# Designing a minibinder against a KilA-N domain-containing protein

The target is a KilA-N domain-containing protein from Bacteroidota.

Target sequence: MEHIFQYNNQNITFQLGNGDVMVNATQMAKPFGKTTKDYLKTQSTNELLQALSSRRKILLTDLVVVTNGGSNPGTWMHEDIALDFAQWLSIDFKLWCND

Starting binder sequence: DAEQARRFFDSVRREGVSVRRMSKIDKILLYLVMALGPDPNVPRSMADFASPRLRRALRRYAREVEEAQRQ

Computed backbone of the complex, before any changes:
Amino acid sequence: MEHIFQYNNQNITFQLGNGDVMVNATQMAKPFGKTTKDYLKTQSTNELLQALSSRRKILLTDLVVVTNGGSNPGTWMHEDIALDFAQWLSIDFKLWCND
Amino acid sequence: DAEQARRFFDSVRREGVSVRRMSKIDKILLYLVMALGPDPNVPRSMADFASPRLRRALRRYAREVEEAQRQ
């Protein structure tokens, strides 16, 4: 089941199901003019992905999914990675999360 | 902007919503409200997907934004 939040002709899409949520990270990044590629290439992100994969028993290919077709193409991130990505995008959000 | 973000997060705390007990979905919804700026339609559209306490905070914030924009 997909839910779409729209602002100024930009969509941010969630995919909800039993258990975990996937978020379209390409769409999340647009307001900040940043890219998922820059986030995913950092060593700290790769360490986080490995730790989540091991701890949660989730395949890396299920934590970060790239789609080129369909209604909402882009990089989709599992909610645990998406939350870290949001903190990477916005220092204000990161500070709030750490309160 | 930082002041608006702070006001929004304070409003959430007033509803008794703590960072430690928020679901990951709720936290992502709060990120979207902060990132997409002061548009009352954003928190309203999200309220249906939020936990009950966050829903009240989102609806209160939407009203505050509308009132500020009417001035």
């Amino acid at each position: 089941m997909e839910h779409i939040f729209q602002y100024n002709n930009q969509n941010i899409t969630f995919q909800l199901g039993n258990g975990d949520v996937m978020v379209n990270a390409t769409q999340m990044a647009k307001p900040f003019g940043k890219t998922t590629k820059d986030y995913l290439k950092t060593q700290s992100t790769n360490e986080l992905l490995q730790a989540l994969s091991s701890r949660r028993k989730i395949l890396l290919t299920d934590l970060v999914v790239v789609t080129n077709g369909g209604s909402n193409p882009g990089t989709w991130m599992h909610e645990d990675i998406a939350l870290d990505f949001a903190q990477w995008l916005s220092i204000d959000f990161k500070l709030w999360c750490n309160d | 902007d930082a002041e608006q973000a702070r006001r929004f997060f304070d409003s959430v705390r007033r509803e008794g919503v703590s960072v430690r007990r928020m679901s990951k979905i709720d936290k992502i919804l709060l990120y979207l409200v902060m990132a997409l700026g002061p548009d009352p339609n954003v928190p309203r559209s999200m309220a249906d997907f939020a936990s009950p306490r966050l829903r009240r905070a989102l609806r209160r914030y939407a009203r505050e934004v509308e009132e500020a924009q009417r001035q």

All structures and binding outcomes here are computed predictions rather than measurements.

## Trial 1

Once the binder has leucine in place of Lys27, it is predicted to grip the target more tightly than the starting design does. In helix 2, the lysine lies against target Leu83 and Trp96. Leucine keeps only Leu83, while binder Phe9, Val12 and Arg13 make new contacts with target Trp96. An uncharged side chain probably suits this nonpolar patch better. The mutation is kept.

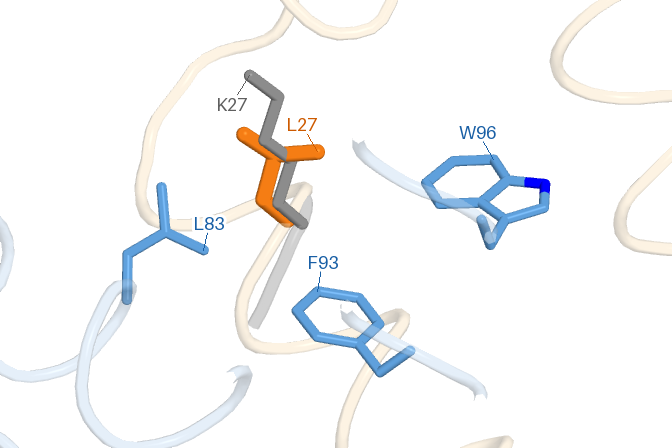
Leucine (orange) in place of binder Lys27 (gray), with target Leu83, Phe93 and Trp96 in blue. Only one of the repeated predictions is pictured each time, with dashes for its possible hydrogen bonds; the description keeps to bonds found in a majority of the models.

## Trial 2

Serine in place of binder Leu29 seems to hurt predicted binding compared with the best design so far. The leucine, in helix 2, rests on target Phe5, whereas serine finds no lasting partner. Hydrogen bonds from binder Phe9 and Arg13 to target Trp96 also disappear. In this pose, serine is probably too short to reach the ring, and it is not adopted.

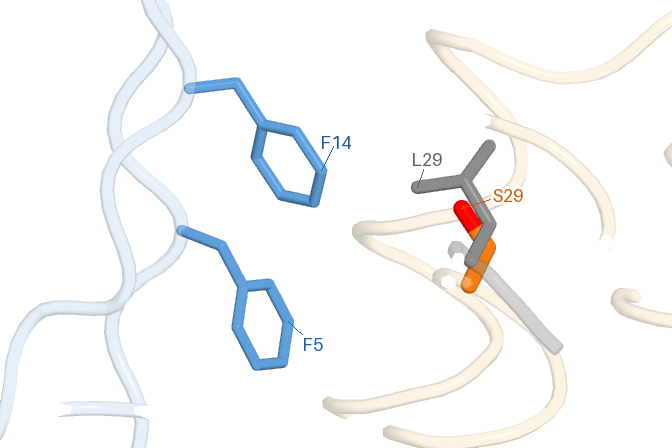
Serine in place of binder Leu29, with target Phe5 and Phe14.

## Trial 3

Set against the best design so far, the variant with tyrosine in place of Lys24 is predicted to bind far more weakly. This helix 2 lysine touches target Glu79 and Leu83 and sits near the like charge of target Arg56. Removing that repulsion might seem useful, but the variant cannot be placed reliably, so contacts offer no explanation. Tyrosine is dropped.

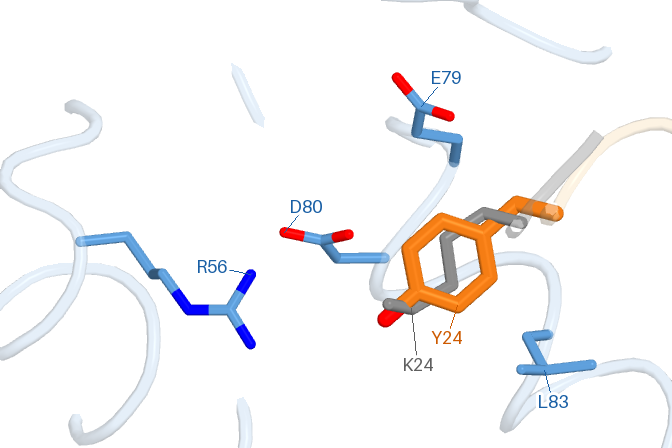
Tyrosine in place of binder Lys24, with target Arg56, Glu79, Asp80 and Leu83.

## Trial 4

Relative to the best design so far, phenylalanine in place of binder Lys24 and lysine in place of Ala57 make the modelled interaction stronger. Phenylalanine keeps the contact with target Glu79 and reaches the target's Phe14, Val21, Val23 and Ala82. This largely nonpolar pocket may welcome a plain ring yet fail to accommodate tyrosine's hydroxyl. Binder position 57, in helix 4, has no stable contact before or after, though the two effects are not separated. Both mutations are kept.

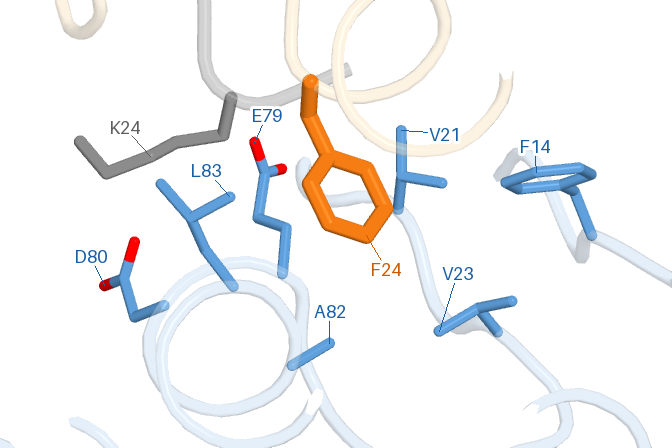
Phenylalanine in place of binder Lys24, with target Phe14, Val21, Val23, Glu79 and Ala82.

## Trial 5

Relative to the best design so far, glutamate in place of binder Leu32 is predicted to strongly disfavor complex formation. From helix 2, leucine nestles against target Phe5 and Ile12; glutamate meets only target Tyr7. The likely costs are lost hydrophobic packing and a charge placed where water has little access. Leucine stays.

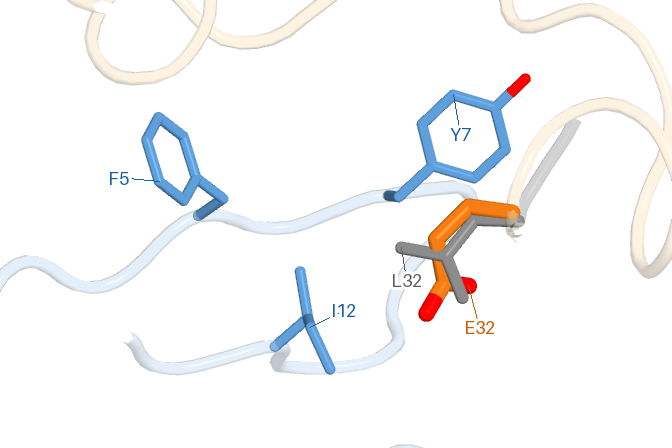
Glutamate in place of binder Leu32, with target Phe5, Tyr7 and Ile12.

## Trial 6

With leucine in place of Val19, the binder appears to underperform the best design so far in predicted binding. Either side chain at this helix 2 position touches target Trp96 and Cys97, so the contacts do not explain the loss. The larger leucine may simply fit less comfortably. Valine stays.

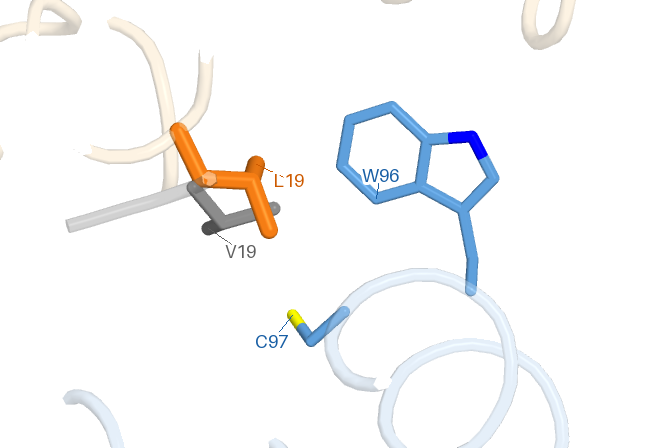
Leucine in place of binder Val19, with target Trp96 and Cys97.

## Trial 7

Once it has tyrosine in place of Phe24, serine in place of Leu29 and glutamine in place of Tyr31, the binder is expected to grip far more loosely than the best design so far. All three lie in helix 2. Beforehand, Phe24 fills its pocket, Leu29 grazes target Phe5, and Tyr31 sits among target residues including Met28, Phe32 and Phe93. The variant has no dependable pose. Added polarity at nonpolar sites is a plausible cause, but no single mutation can be blamed, and none is kept.

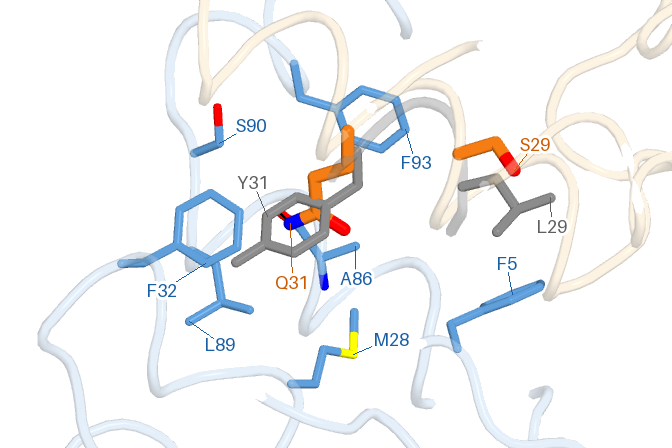
Glutamine in place of binder Tyr31 and serine in place of Leu29, with target Phe5, Met28, Phe32 and Phe93.

## Trial 8

Asparagine in place of binder Met34, methionine in place of Leu36 and isoleucine in place of Phe49 together seem to hurt predicted binding badly. In the best design so far, helix 2 sets Met34 against target Asp92, Phe93 and Trp96, and Leu36 against target Tyr7 and Pro31. Binder Phe49, in helix 3, meets target His3. Short, polar asparagine may cover the aromatic rings poorly, but without a trustworthy pose the cause remains open. All three are discarded.

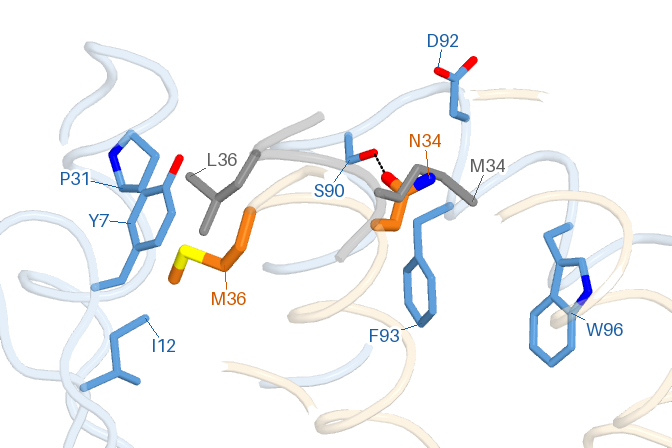
Asparagine in place of binder Met34 and methionine in place of Leu36, with target Tyr7, Pro31, Phe93 and Trp96.

## Trial 9

Compared with the best design so far, the variant with leucine in place of Tyr31 is predicted to bind tighter. Leucine retains target Met28, Phe32, Ala86 and Phe93, giving up target Leu89, Ser90 and a hydrogen bond to the Met28 backbone. Binder Ile28 now also reaches target Met28. A compact hydrophobic fit seems to matter more here than the hydrogen bond, which must repay the cost of taking a hydroxyl out of water. Leucine is carried forward.

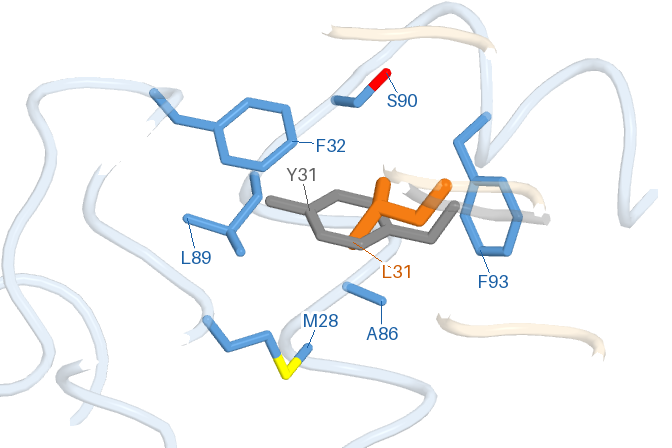
Leucine in place of binder Tyr31, with target Met28, Phe32, Ala86 and Phe93.

## Trial 10

Relative to the best design so far, alanine in place of binder Ser11, serine in place of Leu29 and glutamate in place of Arg59 make the computed interaction much weaker. Of the original residues, only Leu29 has a steady partner, target Phe5; Ser11 in helix 1 and Arg59 in helix 4 have none. The variant's placement is uncertain, and the contacts do not account for so large a loss. Nothing is kept.

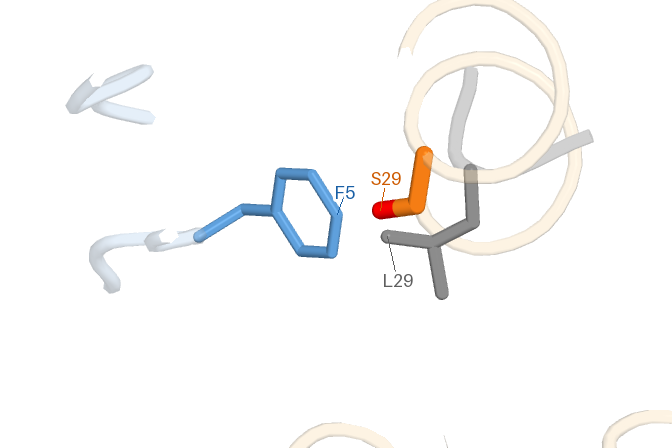
Serine in place of binder Leu29, with target Phe5.

## Trial 11

Relative to the best design so far, glutamate in place of binder Asp10, alanine in place of Ser11 and serine in place of Leu29 are predicted to disfavor complex formation. Neither helix 1 position, 10 or 11, engages the target before or after. Binder Ser29 again lets go of target Phe5, although binder Ser45 now leans on that ring. The resemblance to trial 2 suggests that losing the leucine contributes. This set is rejected.

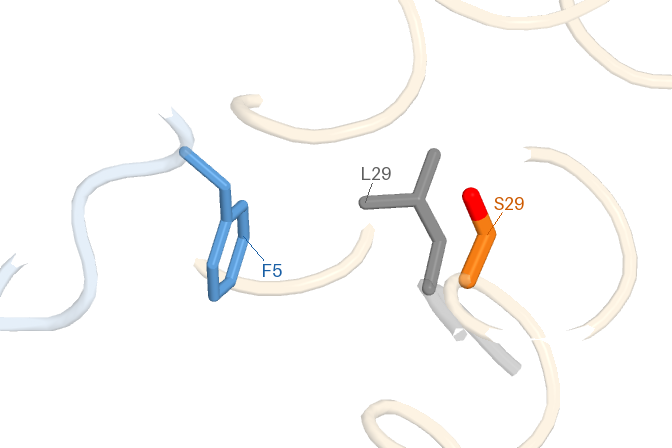
Serine in place of binder Leu29, with target Phe5.

## Trial 12

With glutamine in place of Phe24, tyrosine in place of Ile25 and lysine in place of Leu31, the binder appears to fall far short of the best design so far in predicted binding. Beforehand, binder Phe24 and Ile25 both touch target Phe14, and binder Leu31 occupies the pocket around target Met28. No reliable pose emerges afterward. Polar groups, especially a charged one, probably suit these oily sites poorly, though their individual costs are unknown. None is retained.

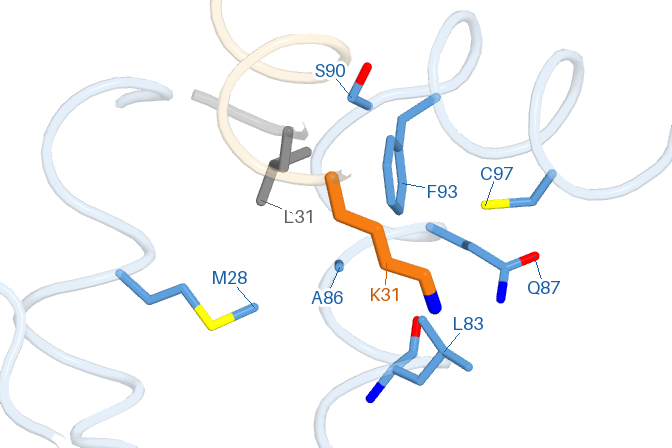
Lysine in place of binder Leu31, with the variant laid onto the earlier design's pose beside target Met28, Ala86 and Phe93.

## Trial 13

Once it has alanine in place of Ser11, serine in place of Leu29 and valine in place of Ser45, the binder is predicted to grip more tightly than the best design so far. The pose shifts. Binder Ala11 brushes target His3, and Ser29 now reaches target Phe5. In helix 3, Val45 loses serine's light contacts with target Phe5, Gln6 and Tyr7.

Helix 1 changes partners: binder Phe9 and Val12 leave target Trp96, binder Phe8 meets target His3 and Ile4, and binder Gln4 hydrogen-bonds to target Gln6. This rearrangement may explain why serine is now tolerated at position 29. Comparison with trial 11 points toward Val45, but position 10 also differs, so credit is uncertain. All three mutations are kept.

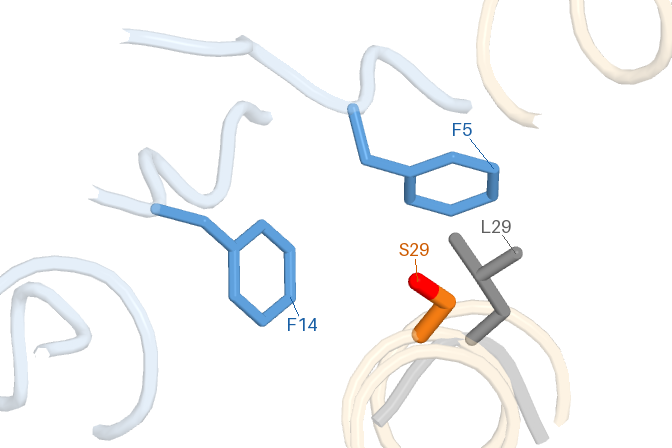
Serine in place of binder Leu29, with target Phe5 and Phe14.

## Trial 14

Isoleucine in place of binder Asp26, leucine in place of Pro43 and leucine in place of Tyr61 seem to help predicted binding compared with the best design so far. Positions 26 in helix 2 and 43 in helix 3 make no persistent target contact either way, while Leu61 in helix 4 rests on target Trp96 as tyrosine does. Binder Phe24 regains target Phe14, and binder Gly37 and Asp39 gain backbone hydrogen bonds with target Tyr7. The benefit may be indirect, through the binder's own shape. All three are carried forward.

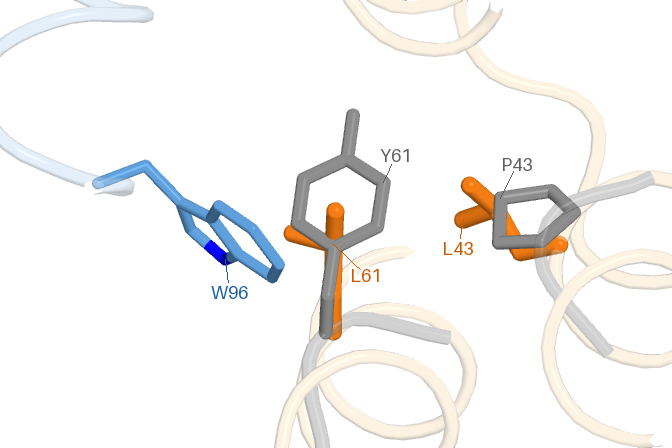
Leucines in place of binder Tyr61 and Pro43, with target Trp96.

## Trial 15

Versus the best design so far, the variant with tryptophan in place of Leu36 and leucine in place of Lys57 is predicted to bind far more weakly. Tryptophan keeps target Tyr7, Asn8 and Gln10 and adds Pro31, but loses a backbone hydrogen bond with Asn8. Binder Lys57 by now hydrogen-bonds to the backbone of target Trp96, Cys97 and Asp99, whereas leucine merely touches Trp96. The lost bonds plausibly outweigh the added packing. Neither mutation is kept.

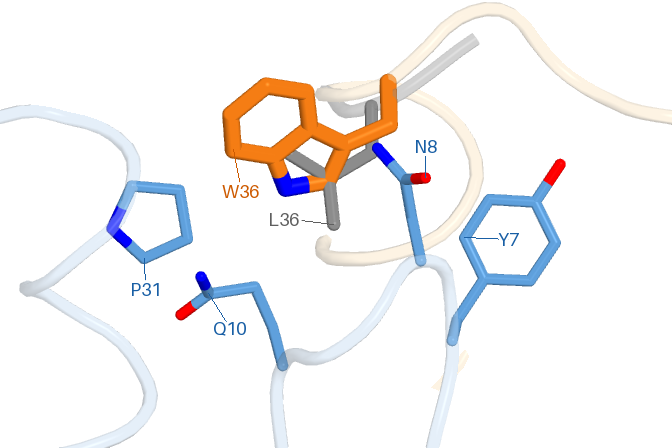
Tryptophan in place of binder Leu36, with target Tyr7, Asn8, Gln10 and Pro31.

## Trial 16

Relative to the best design so far, alanine in place of binder Val33, proline in place of Lys57 and glutamate in place of Leu58 make the modelled interaction much weaker. In helix 2, Ala33 keeps target Tyr7 but loses Phe5. In helix 4, Pro57 trades lysine's hydrogen bonds for a contact with target Cys97, and Glu58 loses leucine's hold on target Trp96. Proline may also distort the helix. Any of these could contribute, and all are dropped.

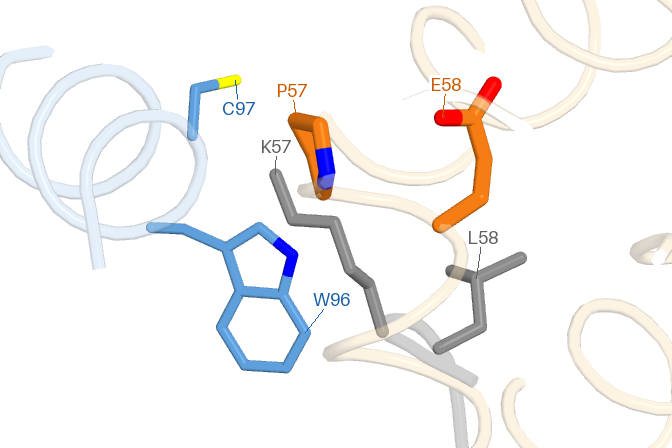
Proline in place of binder Lys57 and glutamate in place of Leu58, with the old binder laid onto the new pose beside target Trp96 and Cys97.

## Trial 17

Relative to the best design so far, aspartate in place of binder Glu15, serine in place of Arg21 and alanine in place of Ser29 are predicted to leave complex formation about unchanged. In helix 1, Asp15 preserves the hydrogen bond to target His3. In helix 2, Ser21 exchanges arginine's salt bridges with target Asp20 and Glu79 for a hydrogen bond to Glu79, and Ala29 still touches target Phe5. The salt bridges may add little, or new packing elsewhere may compensate. These mutations are not adopted.

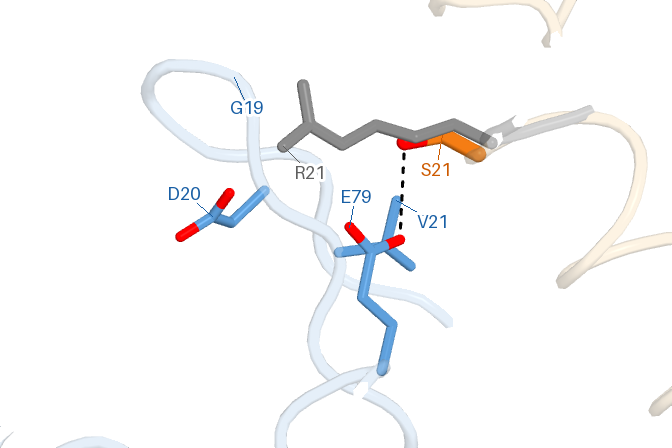
Serine in place of binder Arg21, with target Gly19, Asp20, Val21 and Glu79.

## The final design

The overall best comes from trial 14 and also carries the mutations of trials 1, 4, 9 and 13. It is predicted to bind far better than the starting design, with a confidently modelled interface.

Final binder sequence: DAEQARRFFDAVRREGVSVRRMSFIILISLLLVMALGPDPNVLRVMADFASPRLRRKLRRLAREVEEAQRQ

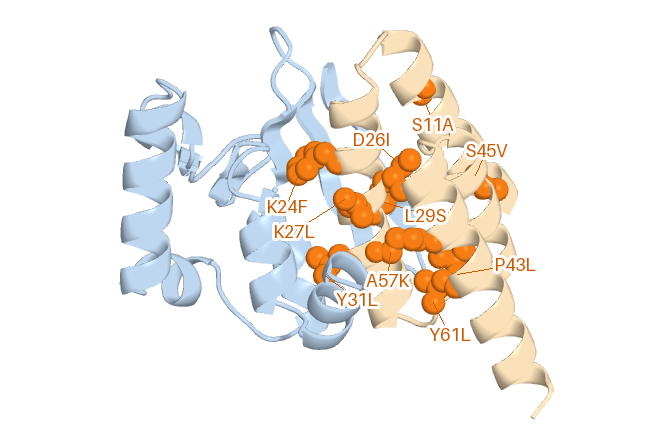
The whole final complex, with the target pale blue, the binder pale orange and side chains that differ from the start as orange spheres.

## What this target wants

The predictions favor a hydrophobic face on binder helix 2. Phenylalanine at position 24 suits the pocket by target Phe14 and Val21. Leucine suits position 27 against target Leu83, position 31 among target Met28, Phe32 and Phe93, and position 32 against target Phe5 and Ile12.

In the final pose, the predictions also favor nonpolar cover for target Trp96, supplied by binder Leu30, Met34, Leu54, Leu58 and Leu61, with binder Lys57 donating hydrogen bonds to the nearby target backbone. Binder Leu36 and the following loop make backbone hydrogen bonds with target Tyr7 and Asn8, while binder Phe8 covers the target's first strand. Binder position 29 depends on the pose: leucine is preferred before the shift, and small residues appear sufficient after it.

The predictions argue against glutamate at binder position 32, tyrosine at 24 and, in the earlier pose, leucine at 19. Less certainly, because the mutations come in groups, they discourage strongly polar residues at 24, 31, 34 and 58, tryptophan at 36, and giving up Lys57.